# Designing a minibinder against a Pseudomonas LysR family regulator

The target is a LysR family transcriptional regulator from an unclassified Pseudomonas, and its sequence here may cover just one domain.

Target sequence: MDRLTSMLTFVKTVELESFIAAAAPLGCTPQAVAKLVRELEAHLGNCLLERTTRSQRLTPAGRAFLPHAKSILEQVQLTEALVDKYRQESIGDEISYQCKR

The site includes the target's helical residues Phe19, Ile20, Pro30, Gln31, Ala34, Lys35 and Arg38, and a stretch of strand and loop from Arg51 to Gln56. The binder is a helical protein of 93 residues.

Starting binder: SEDLEALTDLLYILRGPGLSKELFIEFIESTLSDIDDEQIRDFLRSAADEVRRAGDSSPRGLNRVIAALAREFAETSSPDIAAILRDYAADYQ

Computed backbone of the complex, before any changes:
């Protein structure tokens, strides 16, 4: 599905140690969080989390993947922020509303 | 398998604090819509029904109801499913 969303979901789940806790900042349900992590794992062909009904832990693959996922997400944020620098220069004093999204 | 992982993730989520009866049912039914395995589907349908009928709507009370059902289903489920159900039920006497 959307790989950037799945990576962000994985990173938030690890940082907050809970599907429920990750759901709030992501604006979705805990099951959607869990499903997105499972979809990412299915795509990679490897589990990032080792889980029981009681606990979740990073696998060796998850530990290796995590810093790279964080780096990719940081580059996305920097790239998006870069585009914002050119809004004022492109339109002078007026804000263009046609390319808003 | 994906169904075994989905069941495990659901039971982990249901341990969370402060969940209402409505959220228990919503989470169970949302997971059920993604499950193909008939034994897991049967368990989840029964779990939603038991939660609906539960007199004690506290999270602990609802997990206890589901755990009793999980112990019952584990007796006739495949080994992989039974292991998950028994692991969950162990904390809810």
């Amino acid at each position: 599905m959307d790989r950037l969303t799945s990576m962000l979901t994985f990173v938030k789940t690890v940082e907050l140690e809970s599907f429920i806790a990750a759901a709030a900042p992501l604006g979705c349900t805990p099951q959607a969080v869990a499903k997105l992590v499972r979809e990412l794992e299915a795509h990679l062909g490897n589990c990032l989390l080792e889980r029981t009904t009681r606990s979740q832990r990073l696998t060796p693959a998850g530990r290796a993947f995590l810093p790279h996922a964080k780096s990719i997400l940081e580059q996305v944020q920097l790239t998006e922020a870069l585009v914002d620098k050119y809004r004022q220069e492109s339109i002078g004093d007026e804000i263009s509303y046609q390319c808003k999204r | 398998s994906e169904d075994l992982e989905a069941l495990t993730d659901l039971l982990y989520i249901l341990r969370g604090p402060g969940l209402s009866k409505e959220l228990f049912i919503e989470f169970i039914e949302s997971t059920l819509s993604d499950i193909d395995d008939e034994q897991i589907r049967d368990f989840l349908r029964s779990a939603a029904d038991e939660v609906r009928r539960a007199g004690d709507s506290s999270p602990r009370g609802l997990n206890r109801v589901i755990a009793a059902l999980a112990r019952e289903f584990a007796e006739t489920s495949s080994p992989d499913i039974a292991a998950i159900l028994r692991d969950y039920a162990a904390d809810y006497q």

All structures and binding effects described here are computed, not measured. Each step mutates the current lead, meaning the best design so far, and is judged against it.

1. What follows from mutating Asp9 to Glu in the binder's first helix, where the aspartate lies against target Phe19 and Ala34 and forms salt bridges with Arg38 and Arg51? Predicted binding is greatly reduced, and the variant has no reliable pose. Since the charge is conserved, the extra methylene probably spoils a close geometric fit.

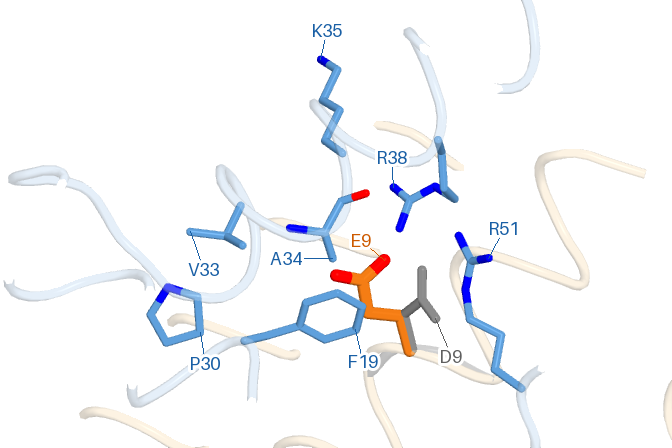
Asp9 to Glu is overlaid on the earlier pose near target Phe19, Ala34, Arg38 and Arg51, with the old side chain gray, the new one orange and target residues blue. Dashes in these pictures mark polar contacts in a single prediction; the description keeps to bonds found in a majority of the models.

2. Binder Arg15, in the same helix, hydrogen bonds to the backbone of target Thr53 and rests against both Thr53 and the like-charged Arg54. How does Arg15 to Thr fare? It is predicted to destabilize the complex severely, leaving the binder's placement uncertain. The long side chain's contacts seem to outweigh any charge repulsion.

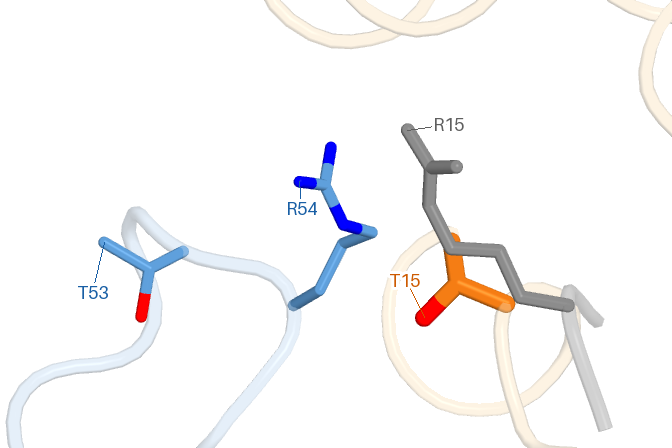
Arg15 to Thr is shown with target Thr53 and Arg54.

3. What does Tyr12 to Ser do, when this first-helix tyrosine touches target Phe19 and Thr53 through Gln56 and hydrogen bonds to the Glu17 backbone? The variant is predicted to bind better and becomes the current lead. Serine keeps contact with Thr53 and hydrogen bonds to Gln56, while binder Thr8 gains contact with target Arg51. A smaller residue may let the helix settle more comfortably.

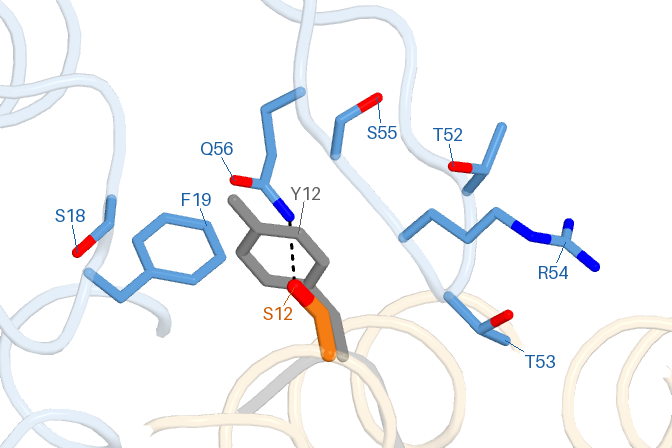
Tyr12 to Ser is shown with target Phe19 and Thr52 through Gln56.

4. In the binder's fifth helix, Asp87 hydrogen bonds to target Thr53 and holds Arg54 through a salt bridge and a backbone hydrogen bond. What comes of Asp87 to Tyr? Predicted binding falls sharply, and no dependable pose emerges. A bulky, neutral ring presumably cannot replace the carboxylate against this loop.

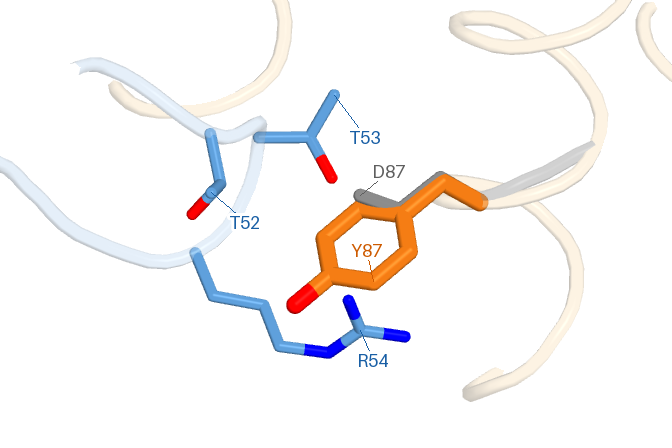
Asp87 to Tyr is overlaid on the earlier pose beside target Thr52, Thr53 and Arg54.

5. Does Ala6 to Ile matter, at a first-helix position that only grazes target Arg38? Predicted binding is essentially unchanged, so the current lead stays. Isoleucine makes no closer contact, and binder Asp34 loses its salt bridge to target Lys35. Hydrophobic bulk apparently finds little to grip here.

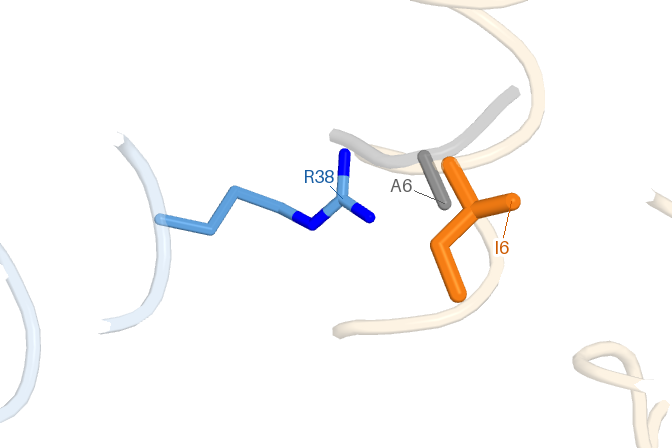
Ala6 to Ile is shown with target Arg38.

6. What about Ala6 to Glu, placing a charge where alanine skims target Arg38? The variant is predicted to bind about as well and is set aside. Glutamate forms a salt bridge with Arg38, while binder Glu5 and Leu19 gain contact with target Arg38 and Ile20, respectively. The cost of stripping water from the charges may cancel their attraction.

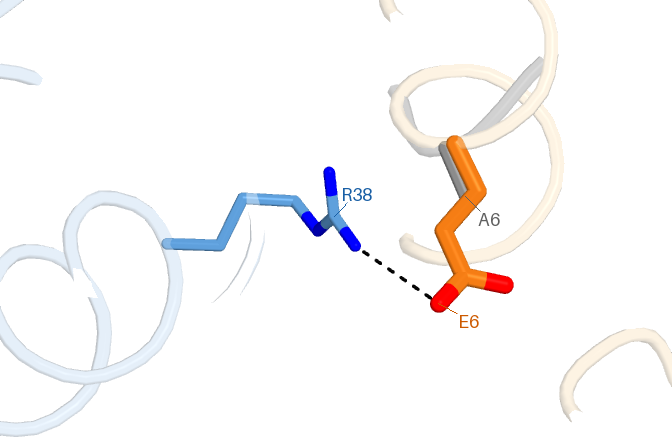
Ala6 to Glu is shown with target Arg38.

7. Glu26, in the binder's second helix, brushes target Gln31. What happens when Glu26 to Arg reverses its charge? Predicted binding holds level, and the mutation is not kept. Arginine finds no lasting partner, suggesting a peripheral position.

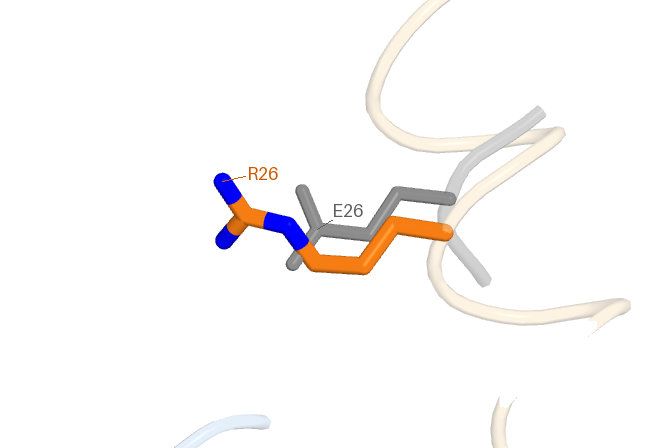
Glu26 to Arg is shown with no target residue near enough to draw.

8. How does the complex respond to Ile13 to Met, where the first-helix isoleucine nestles among target Phe19, Ile20, Pro30 and Gln31? The mutation is predicted to diminish binding greatly, and the binder cannot be placed with confidence. Both residues are hydrophobic, so this patch probably prefers isoleucine's compact, branched shape to a flexible chain.

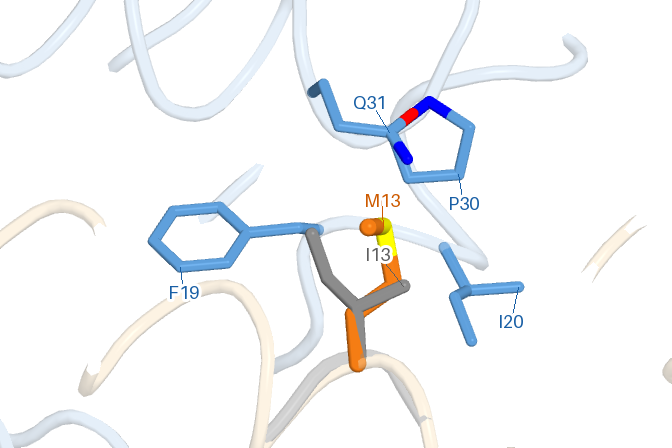
Ile13 to Met is overlaid on the earlier pose among target Phe19, Ile20, Pro30 and Gln31.

9. Binder Ala6 and fifth-helix Ile84 only just reach target Arg38 and Thr53, respectively. What do Ala6 to Ser and Ile84 to Phe do together? Predicted binding is about the same, and neither is retained. Serine hydrogen bonds to Arg38 and phenylalanine leans on Thr53, but binder Asp87 loses its hydrogen bond to Thr53. Gains and losses may balance.

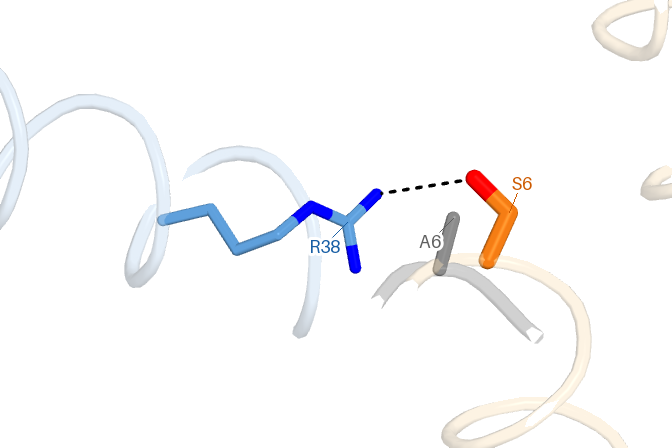
Ala6 to Ser is shown with target Arg38.

10. First-helix Thr8 sits against target Arg51, Thr52 and Thr53, whereas the binder's loop residue Leu19 has no consistent contact. What results from Thr8 to Phe with Leu19 to Glu? The pair is predicted to destabilize the complex strongly and yields no trustworthy pose. The ring may crowd the target, though the new charge could also be responsible.

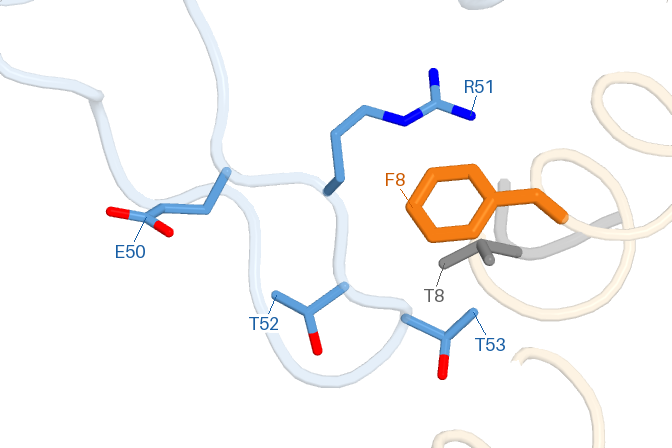
Thr8 to Phe is shown with target Glu50 through Thr53.

11. What is the effect of Glu5 to Asp with Asp91 to Leu, when first-helix Glu5 lies near the like-charged target Glu41 and fifth-helix Asp91 forms a salt bridge with target Arg54? The variant is predicted to bind worse. Asp5 gains a salt bridge to target Arg38, Leu91 touches Arg54 without pairing its charge, and binder Arg15 trades packing against Arg54 for a hydrogen bond to its backbone. The lost salt bridge is a plausible cause, but neither mutation is tested alone.

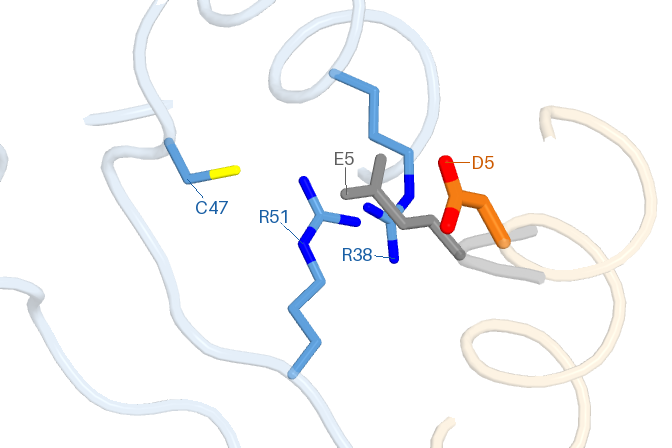
Glu5 to Asp is shown with target Arg38, Cys47 and Arg51.

12. Fifth-helix Ala90 makes glancing contact with target Arg54. Does Ala90 to Glu change anything? Predicted binding hardly moves, and the current lead stands. Glutamate does form a salt bridge with Arg54, but this is probably redundant, because binder Asp87 and Asp91 already pair with that arginine.

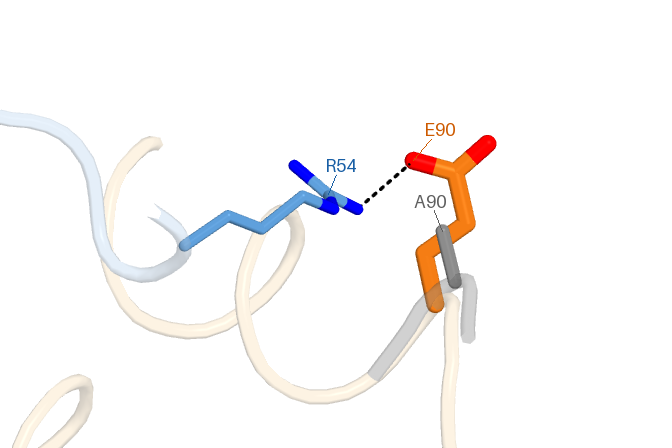
Ala90 to Glu is shown with target Arg54.

13. Second-helix Ser30 lightly touches target Gln31, and fourth-helix Phe73 has no regular target partner. How do Ser30 to Asp and Phe73 to Tyr fare together? Predicted binding is improved, and both enter the current lead. Asp30 packs against Gln31, binder Arg15 gains a hydrogen bond to target Thr53, and Tyr73 stays off the interface. The closer fit at Gln31 may help, although an indirect contribution from Tyr73 cannot be excluded.

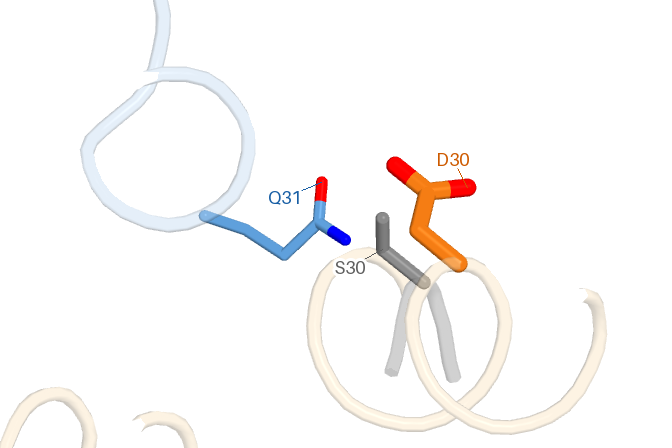
Ser30 to Asp is shown with target Gln31.

14. What follows from Phe27 to Ala, where the second-helix ring lies across target Thr29, Pro30 and Gln31? The mutation is predicted to boost binding and is carried forward. Alanine scarcely reaches Gln31, and binder Arg15 loses its newly gained hydrogen bond. These losses do not explain the result; perhaps removing the ring lets neighboring residues seat better.

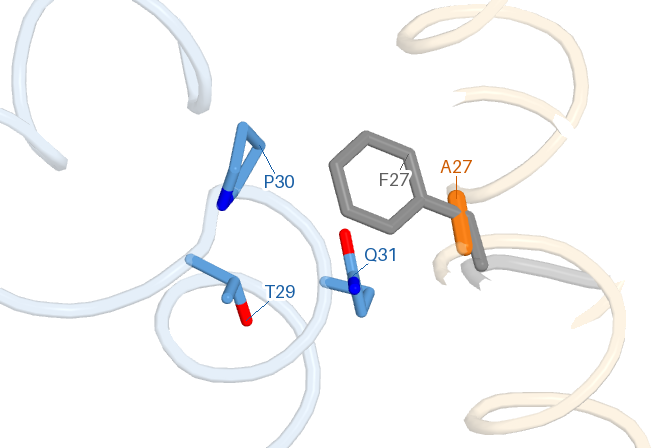
Phe27 to Ala is shown with target Thr29, Pro30 and Gln31.

15. Binder Thr8 still meets target Arg51 through Thr53, while second-helix Ser33 has no persistent contact. What do Thr8 to Ile and Ser33 to Asp bring? Predicted binding is roughly unchanged, and neither is adopted. Isoleucine keeps the same partners, and Asp33 finds none. Position 8 therefore seems able to do without a hydroxyl when the side chain stays compact and branched.

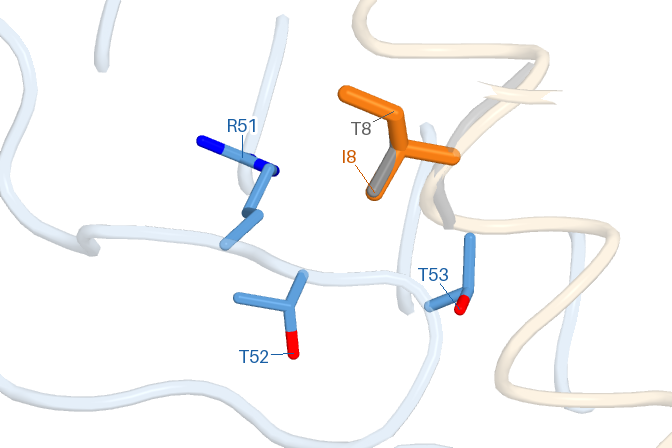
Thr8 to Ile is shown with target Arg51, Thr52 and Thr53.

16. Binder Ser12 touches target Thr53 and hydrogen bonds to Gln56. How does Ser12 to Tyr, restoring the original residue, behave now? The variant is predicted to bind far worse. Tyrosine spreads over target Phe19 and Thr53 through Gln56 but lacks the hydrogen bond. Although binder Glu5 and Leu19 gain contacts, Thr8 leaves target Arg51 and Asp30 loses a hydrogen bond to target Gln31. Consistent with step 3, the ring appears to shift the binder out of a better fit.

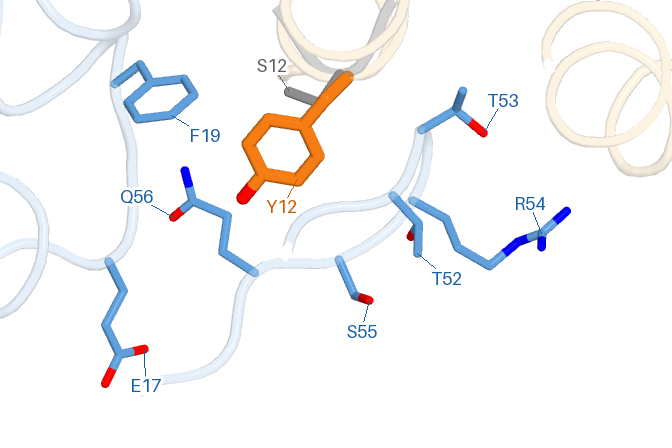
Ser12 to Tyr is shown with target Glu17, Phe19 and Thr52 through Gln56.

17. Do Pro59 to Ser and Arg71 to Glu matter, given that neither fourth-helix residue steadily contacts the target? Predicted binding is reduced, so the current lead is kept. The new residues also lack stable target contacts, leaving the result unexplained at the interface. An effect on the binder's fold or overall charge is possible.

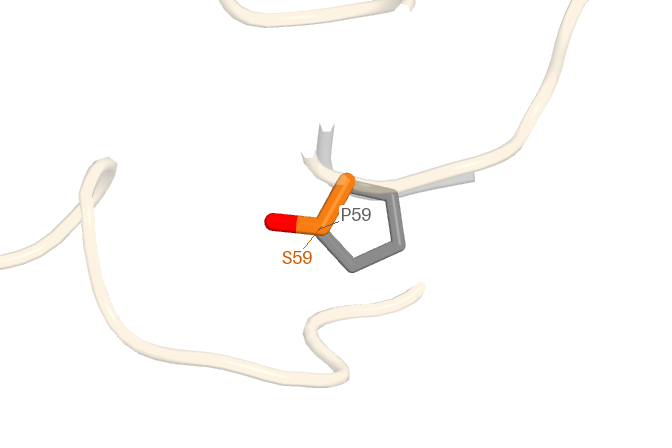
Pro59 to Ser is shown with no target residue near enough to draw.

The best design overall comes from step 14 and carries Tyr12 to Ser, Phe27 to Ala, Ser30 to Asp and Phe73 to Tyr. It is predicted to bind far better than the start, with a confidently modelled interface.

Final binder: SEDLEALTDLLSILRGPGLSKELFIEAIEDTLSDIDDEQIRDFLRSAADEVRRAGDSSPRGLNRVIAALAREYAETSSPDIAAILRDYAADYQ

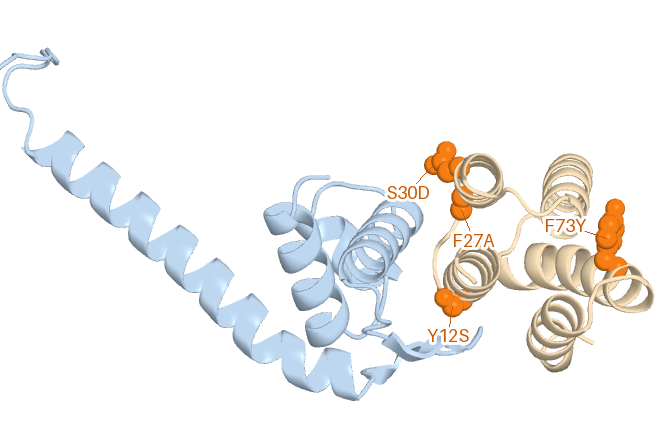
The final complex shows the target in pale blue and the binder in pale orange, with side chains that differ from the start as orange spheres.

The predictions favor a closely fitted first helix. It offers the short acid Asp9 to target Arg38 and Arg51, branched Ile13 to the patch around target Phe19, and long Arg15 to the target's Thr53 backbone. Small, polar Ser12 suits target Gln56, and position 8 appears to accept threonine or isoleucine. Elsewhere, the favored binder sets Asp87 and Asp91 against target Arg54, Asp30 against Gln31 and Asp34 against Lys35, with a small residue at position 27. Of these latter acids, only Asp87 is tested alone.

The predictions argue against aromatic bulk at binder positions 12 and 27, and possibly 8, and against lengthening Asp9 or Ile13, shortening Arg15 or removing the acids facing target Arg54. Extra salt bridges from binder positions 6 and 90 bring no clear predicted gain, suggesting that this site rewards fit more than added contact.